The target is an integrase from Pseudomonadota, possibly a single domain of it: MIRFGPHIRLTRRETERFKLITDLEPVGIRTLADLDAYIAQCKAHYWGVSRDTQFLHWLIDREYQKCRSAA

The starting binder is a 123-residue nanobody: EVQLVESGGGLVQPGRSLTLSCAASGFTVSLYAMGWYRQAPGKQRELVAAIEQEDTWYADSVKGRFTISRDNAKNSIYLQMNSLRPEDTALYYCAKLRGFYGRGDYGNLADYWGQGTQVTVSS

Backbone model:
């Protein structure tokens, strides 16, 4: 992700990755708080304890960490 | 046409090892999340291991004993199963995962799977 002052922007690649994984496009992501809210929205959308859901939540967290590391 | 062919199952004693193979055609395995599911008698099918890009995921019950891997040149994935236990007895399926599904916990990530290969762990 790109940082500039207190603000962030997801790259095109990061946006496409989240959309591919979650089928929920990250829109209006301007701060880390916005990104955290989007992650929480995805996990609330895909609630449950099945192993498939656990793997999906794991993918979401990995993409989040990749965004944080790229900053 | 997507096709997945599992092999390498068999009857083995507890504590032994098996390697399962999955040959894929009709798509490139490295471009998708791929997984191994298993279905034990009287139980629902469950994901046990998955690989996406460079990263691997394991269910807690198999972590440290099972290893998923991918060979891009052979368009194949593998499951190395060590320290096998009777509770690992199941029909094992290779699956192509799609990454999309509906709301809730009923999400089935598998898009396609093969016929399966039987693993029986018995003394």
């Amino acid at each position: 992700m790109i940082r500039f002052g207190p603000h962030i922007r997801l790259t095109r690649r990061e946006t496409e990755r989240f959309k591919l994984i979650t089928d929920l496009e990250p829109v209006g992501i301007r701060t880390l708080a916005d990104l955290d809210a989007y992650i929480a929205q995805c996990k609330a959308h895909y609630w449950g304890v099945s192993r498939d859901t656990q793997f999906l939540h794991w993918l979401i967290d990995r993409e989040y960490q990749k965004c944080r590391s790229a900053a | 046409e997507v096709q997945l062919v599992e092999s390498g199952g068999g009857l083995v004693q507890p504590g032994r090892s098996l390697t399962l193979s999955c040959a894929a055609s009709g798509f490139t395995v490295s471009l998708y999340a791929m997984g191994w599911y298993r279905q034990a008698p009287g139980k629902q099918r469950e994901l046990v291991a998955a690989i996406e890009q460079e990263d691997t995921w394991y269910a807690d019950s198999v972590k440290g004993r099972f290893t998923i891997s991918r060979d891009n040149a052979k368009n194949s994935i593998y499951l190395q199963m060590n320290s096998l236990r009777p509770e690992d007895t199941a029909l094992y399926y290779c699956a192509k995962l799609r990454g999309f599904y509906g709301r809730g916990d009923y999400g089935n990530l598998a898009d396609y799977w093969g016929q399966g290969t039987q693993v029986t762990v018995s003394s």

The site comprises a target helix carrying Arg51, Asp52, Phe55, Trp58 and Arg62, the stretch from His45 to Ser50 just before it, and nearby Arg17 and Ile21. The nanobody meets it with framework residues as well as its CDR loops. Numbering is sequential along each chain and follows no antibody scheme.

Nothing here is measured in a lab: structures and outcomes alike are computed. Each step makes substitutions in the best design so far, called the parent.

## Step 1: position 100

Problem: True or false: changing phenylalanine 100 to glycine would outperform the parent in predicted binding.

Solution: True, and Gly100 is carried forward. In CDR3, Phe100 only grazes target Leu20 and Asp23, whereas glycine forms a backbone-to-backbone hydrogen bond with target Ile21. Removing the bulky ring probably lets the main chain approach.

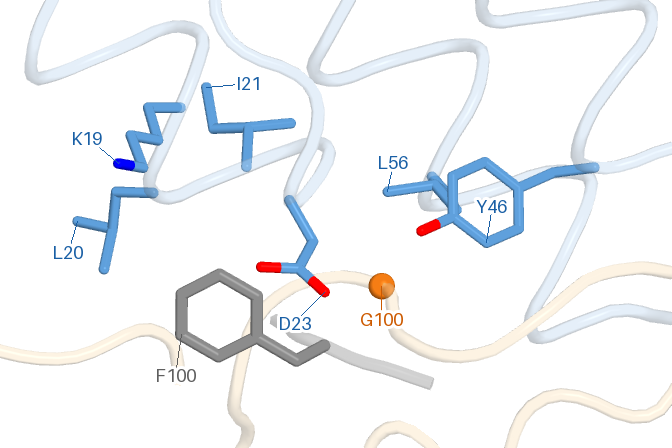
Phenylalanine 100 to glycine, with the old side chain gray, the new residue orange, and target residues including Leu20, Ile21 and Asp23 blue. Only one of the repeated predictions is pictured each time, with dashes for its possible hydrogen bonds; the description keeps to bonds found in a majority of the models.

## Step 2: positions 102, 104 and 107

Problem: With glycine 102 to histidine, glycine 104 to arginine and glycine 107 to arginine, is binding tightened or loosened?

Solution: Greatly loosened, by prediction. Positions 102 and 104 lose their backbone hydrogen bonds to target His45, binder Asp105 leaves target Trp47 and Gly48, and Arg107 merely brushes the surface. The enlarged loop may no longer fit, though no single substitution can be blamed.

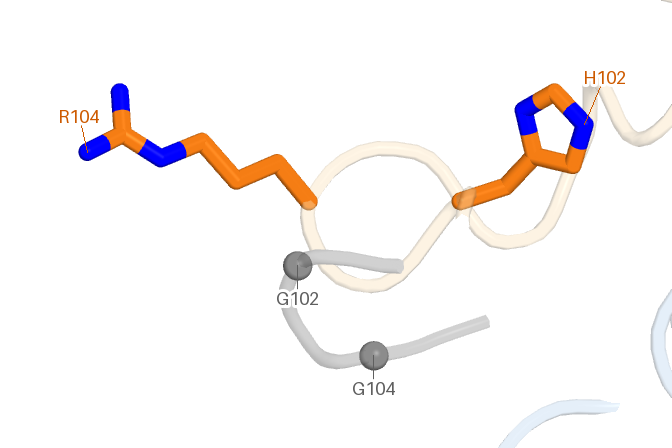
Glycine 104 to arginine and glycine 102 to histidine, with the parent laid onto the new pose.

## Step 3: positions 97, 99 and 100

Problem: Do leucine 97 to valine, glycine 99 to alanine and glycine 100 to alanine weaken or strengthen the association?

Solution: They weaken the modelled association. The alanines add packing against target Ile21, Tyr46 and Leu56, but the shorter Val97 hardly reaches target Phe55, and binder Tyr101 loses its backbone hydrogen bond to Tyr46. The losses apparently outweigh the gains.

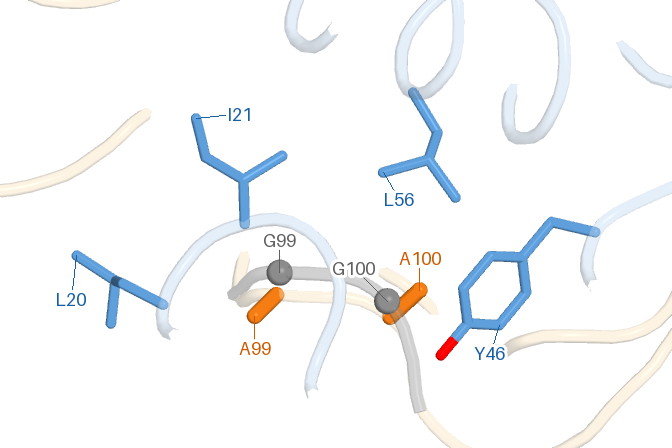
Glycines 99 and 100 to alanine, beside target Leu20, Ile21, Tyr46 and Leu56.

## Step 4: position 110

Problem: For binding, is alanine 110 to glycine an upgrade or a downgrade?

Solution: Neither; the prediction is a sideways move, and the parent stays. Ala110 has no stable contact, and glycine only skims target Asp52. Binder Tyr106 gains contacts with target Tyr46, Ser50 and Thr53, without evident benefit.

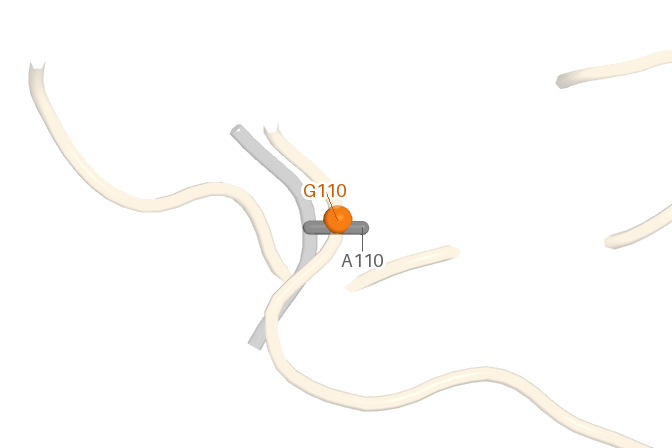
Alanine 110 to glycine, with no target residue close enough to draw.

## Step 5: positions 52, 104 and 109

Problem: Glutamate 52 to serine, glycine 104 to aspartate and leucine 109 to phenylalanine: keep or toss?

Solution: Toss; predicted binding is far worse. In the parent, Glu52 forms salt bridges with target Arg17 and Arg62, Gly104 bonds to target His45, and Leu109 rests on target Asp52. The variant cannot be placed reliably, so its contacts offer no explanation.

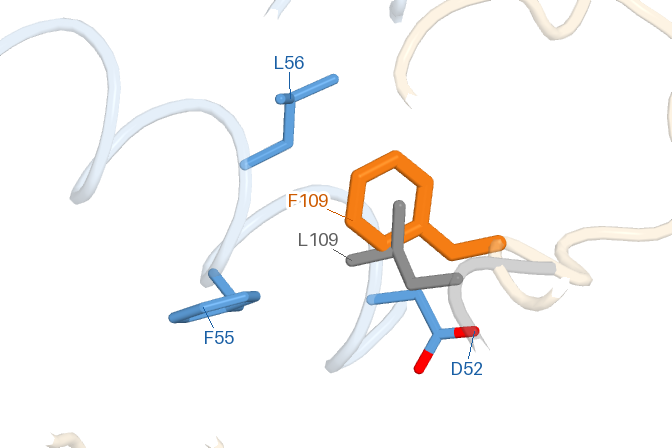
Leucine 109 to phenylalanine, with target Asp52, Phe55 and Leu56.

## Step 6: position 52

Problem: Is complex formation favoured or disfavoured by glutamate 52 to phenylalanine?

Solution: Strongly disfavoured, as computed. This CDR2 position still touches target Leu59, but a neutral ring cannot pair with target Arg17 and Arg62. Losing those salt bridges probably costs more than is gained by a new one between binder Glu54 and target Lys66.

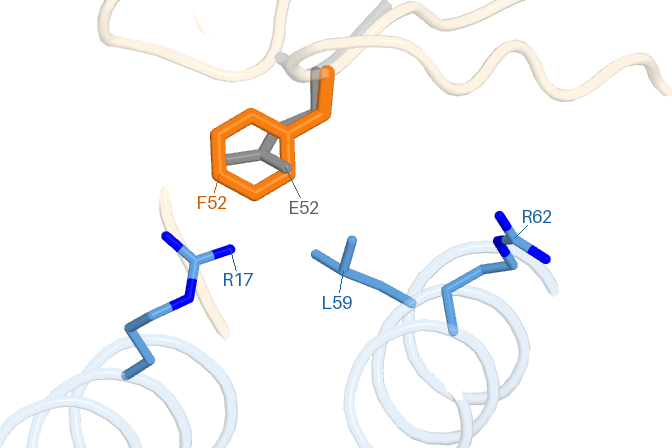
Glutamate 52 to phenylalanine, among target Arg17, Leu59 and Arg62.

## Step 7: positions 101, 105 and 109

Problem: True or false: tyrosine 101 to asparagine, aspartate 105 to tyrosine and leucine 109 to tyrosine would together outperform the parent.

Solution: False; the variant is predicted to fall far short. Asp105 hydrogen-bonds to target Trp47, Val49, Ser50 and Thr53, a network that tyrosine forfeits. Backbone bonds from binder positions 100 to 102 also go, while Tyr109 keeps its hold on target Asp52. The loss of Asp105 is a plausible cause, but it is not isolated.

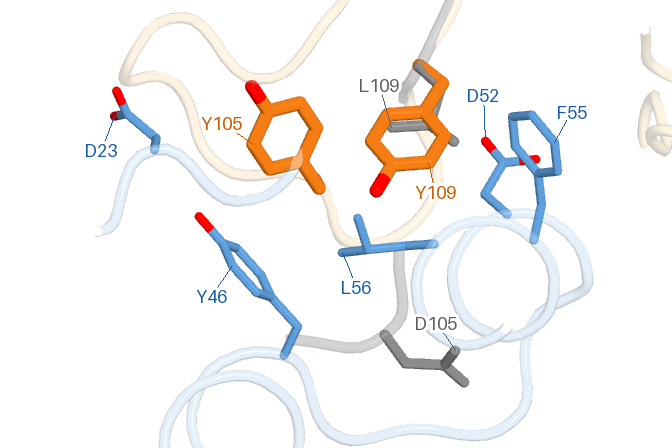
Aspartate 105 and leucine 109 to tyrosine near target Tyr46, Asp52 and Leu56, with the parent laid onto the new pose.

## Step 8: positions 50, 53 and 109

Problem: With alanine 50 to leucine, glutamine 53 to tyrosine and leucine 109 to asparagine, is binding tightened or loosened?

Solution: Much loosened, by the look of the prediction. The original residues contact target Phe55, Lys66 and Asp52, respectively. Leucine might crowd Phe55, but without a trustworthy structure for the variant this is a guess.

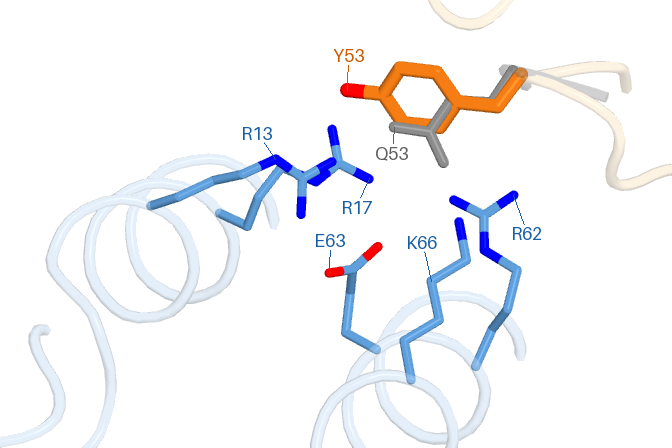
Glutamine 53 to tyrosine near target Arg62, Glu63 and Lys66, with the variant laid onto the parent's pose.

## Step 9: position 102

Problem: Does glycine 102 to arginine weaken or strengthen the association?

Solution: It is predicted to do neither, so Gly102 stays. Its backbone hydrogen bond to target His45 gives way to glancing contact with His45 and Tyr46, suggesting that this bond alone is dispensable.

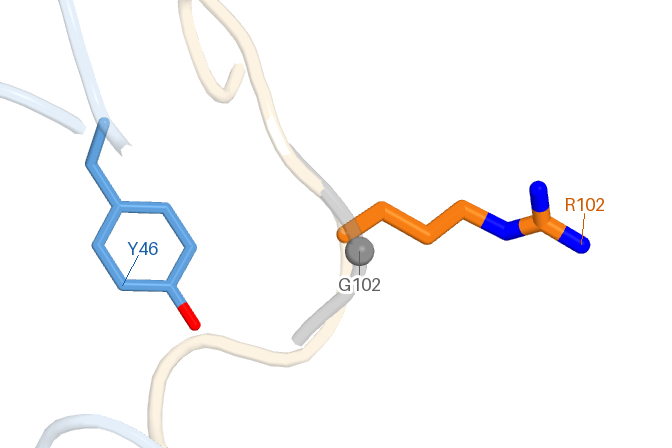
Glycine 102 to arginine, beside target Tyr46.

## Step 10: position 52

Problem: Is glutamate 52 to proline an upgrade or a downgrade for binding?

Solution: A predicted downgrade. Proline nestles against target Phe55, Trp58 and Leu59, but the salt bridges vanish, and binder Ala33 and Leu97 come off Phe55. As with phenylalanine, nonpolar contact seems a poor exchange for a charge facing arginines.

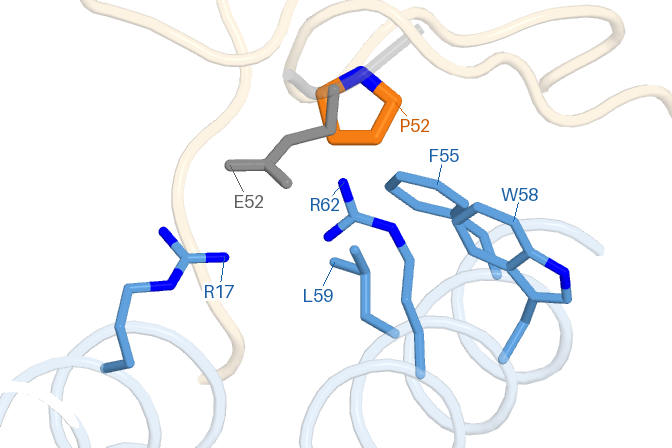
Glutamate 52 to proline, with target Arg17, Phe55, Trp58, Leu59 and Arg62.

## Step 11: positions 55, 104 and 105

Problem: Aspartate 55 to methionine, glycine 104 to tyrosine and aspartate 105 to tryptophan: keep or toss?

Solution: Toss; modelled binding worsens sharply. Met55 lacks the salt bridge to target Arg62, and Tyr104 loses target His45. Trp105 still bonds to target Thr53, but no longer to the loop before it. The whole binder shifts, and the individual effects cannot be separated.

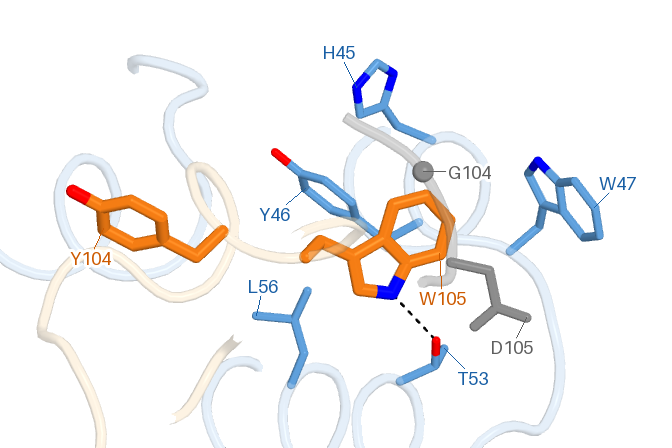
Aspartate 105 to tryptophan and glycine 104 to tyrosine near target His45, Trp47 and Thr53, with the parent laid onto the new pose.

## Step 12: position 104

Problem: Is complex formation favoured or disfavoured by glycine 104 to glutamate?

Solution: Disfavoured, in the model. The backbone bond to target His45 disappears, as do those from binder Asp105 to the main chain of target Trp47, Val49 and Ser50. Glycine probably permits a loop shape that positions its neighbour, consistent with the setbacks in every variant that replaces it.

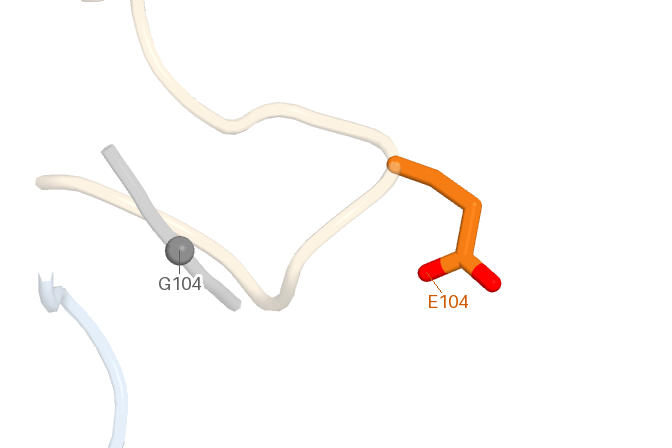
Glycine 104 to glutamate, with the parent laid onto the new pose.

## Step 13: position 57

Problem: True or false: the tryptophan 57 to asparagine variant would outperform the parent.

Solution: False; it is expected to bind far less well. Trp57 spans target Arg51, Phe55 and Trp58, while asparagine reaches only the last two. Binder Glu46 and Ser61 also lose contacts with Arg51, so the broad ring may help seat that arginine against the framework.

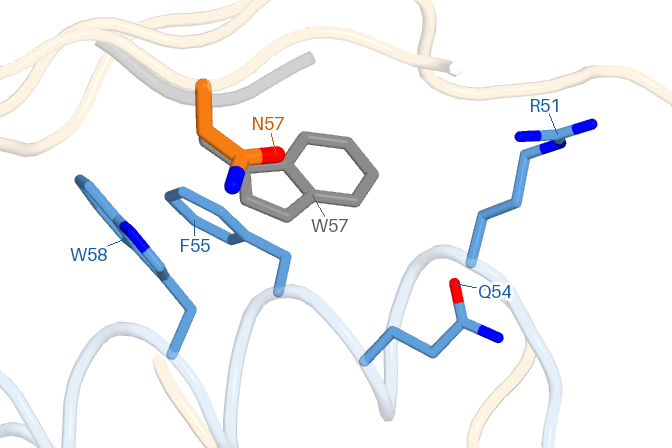
Tryptophan 57 to asparagine, with target Arg51, Gln54, Phe55 and Trp58.

## Step 14: positions 101, 106 and 107

Problem: With tyrosine 101 to histidine, tyrosine 106 to aspartate and glycine 107 to asparagine, is binding tightened or loosened?

Solution: Tightened, by prediction, and all three enter the parent. His101 retains the backbone bond to target Tyr46, and position 106 still has no lasting contact. Where glycine only grazes target Asp52, Asn107 lies against Tyr46 and hydrogen-bonds to target Thr53. That may help, but the credit belongs to the set.

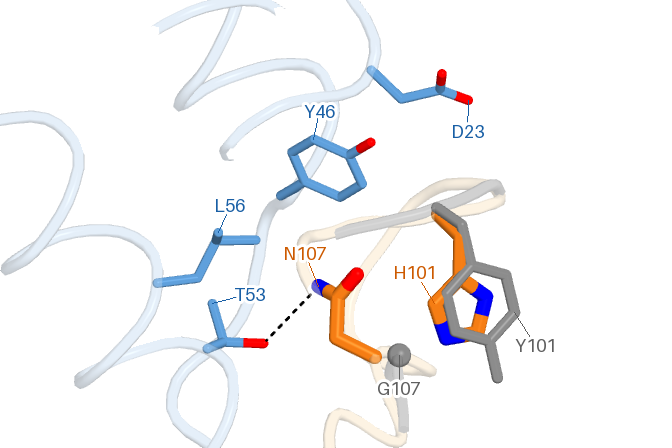
Glycine 107 to asparagine and tyrosine 101 to histidine, with target Asp23, Tyr46, Thr53 and Leu56.

## Step 15: position 56

Problem: Does threonine 56 to proline weaken or strengthen the association?

Solution: It strengthens the computed association, and Pro56 is kept. Both residues scarcely touch target Trp58, so contacts do not explain the gain. Proline may stiffen the backbone between binder Asp55 and Trp57.

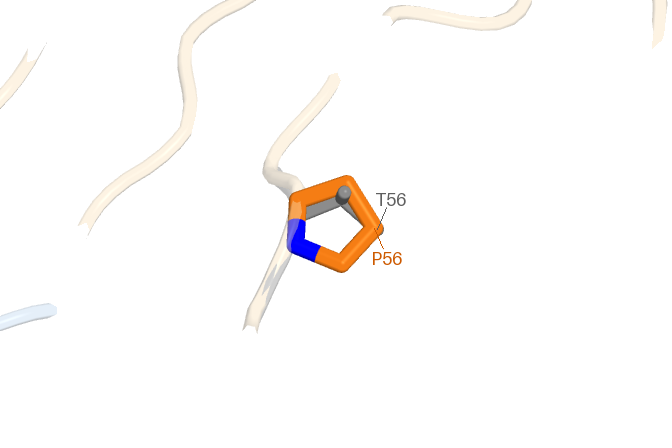
Threonine 56 to proline, with no target residue close enough to draw.

## Step 16: positions 101, 103 and 109

Problem: Are histidine 101 to leucine, arginine 103 to tyrosine and leucine 109 to lysine together an upgrade or a downgrade?

Solution: A downgrade in predicted binding, so the parent stands. Tyr103 preserves packing against target His45, but positions 101 and 109 lose their backbone hydrogen bonds to target Tyr46 and Asp52. Either loss could contribute.

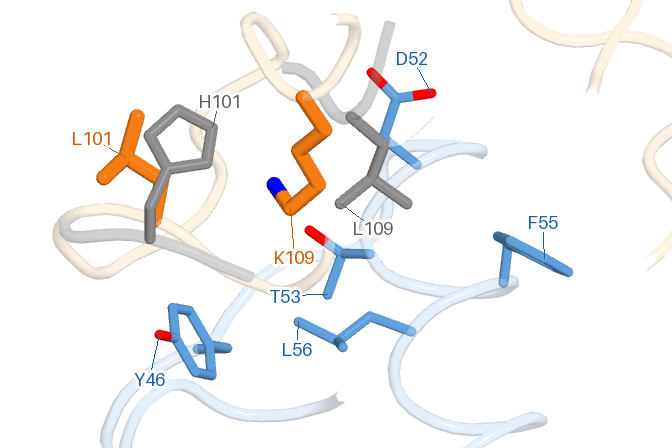
Leucine 109 to lysine and histidine 101 to leucine, near target Tyr46, Asp52 and Phe55.

## What this target wants

The best design comes from step 15 and is predicted to bind far better than the start. It carries Gly100, His101, Asp106, Asn107 and Pro56: EVQLVESGGGLVQPGRSLTLSCAASGFTVSLYAMGWYRQAPGKQRELVAAIEQEDPWYADSVKGRFTISRDNAKNSIYLQMNSLRPEDTALYYCAKLRGGHGRGDDNNLADYWGQGTQVTVSS

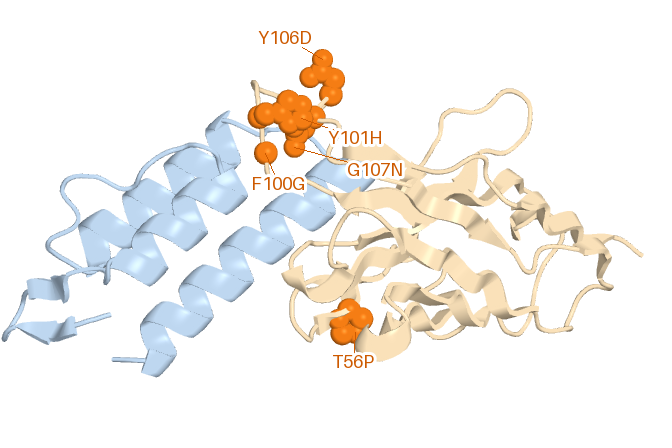
The final complex, with the target pale blue, the binder pale orange and side chains that differ from the start as orange spheres.

Along the target's helices, the predictions favour an acidic residue at binder position 52, facing target Arg17 and Arg62, and a large aromatic at 57, across target Arg51, Phe55 and Trp58. Proline suits binder position 56. Nonpolar binder residues Ala33, Leu47, Ala50 and Leu97 surround target Phe55, while binder Tyr37 and Leu109 hold target Asp52.

In CDR3, they favour close backbone contact: glycine at 100 and 104 and, on evidence from combined substitutions only, small polar side chains at 105 and 107 against the target's Tyr46 to Thr53 stretch. They argue against trading the charge at binder position 52 for nonpolar packing, shrinking Trp57, or adding bulk at 104 and 105.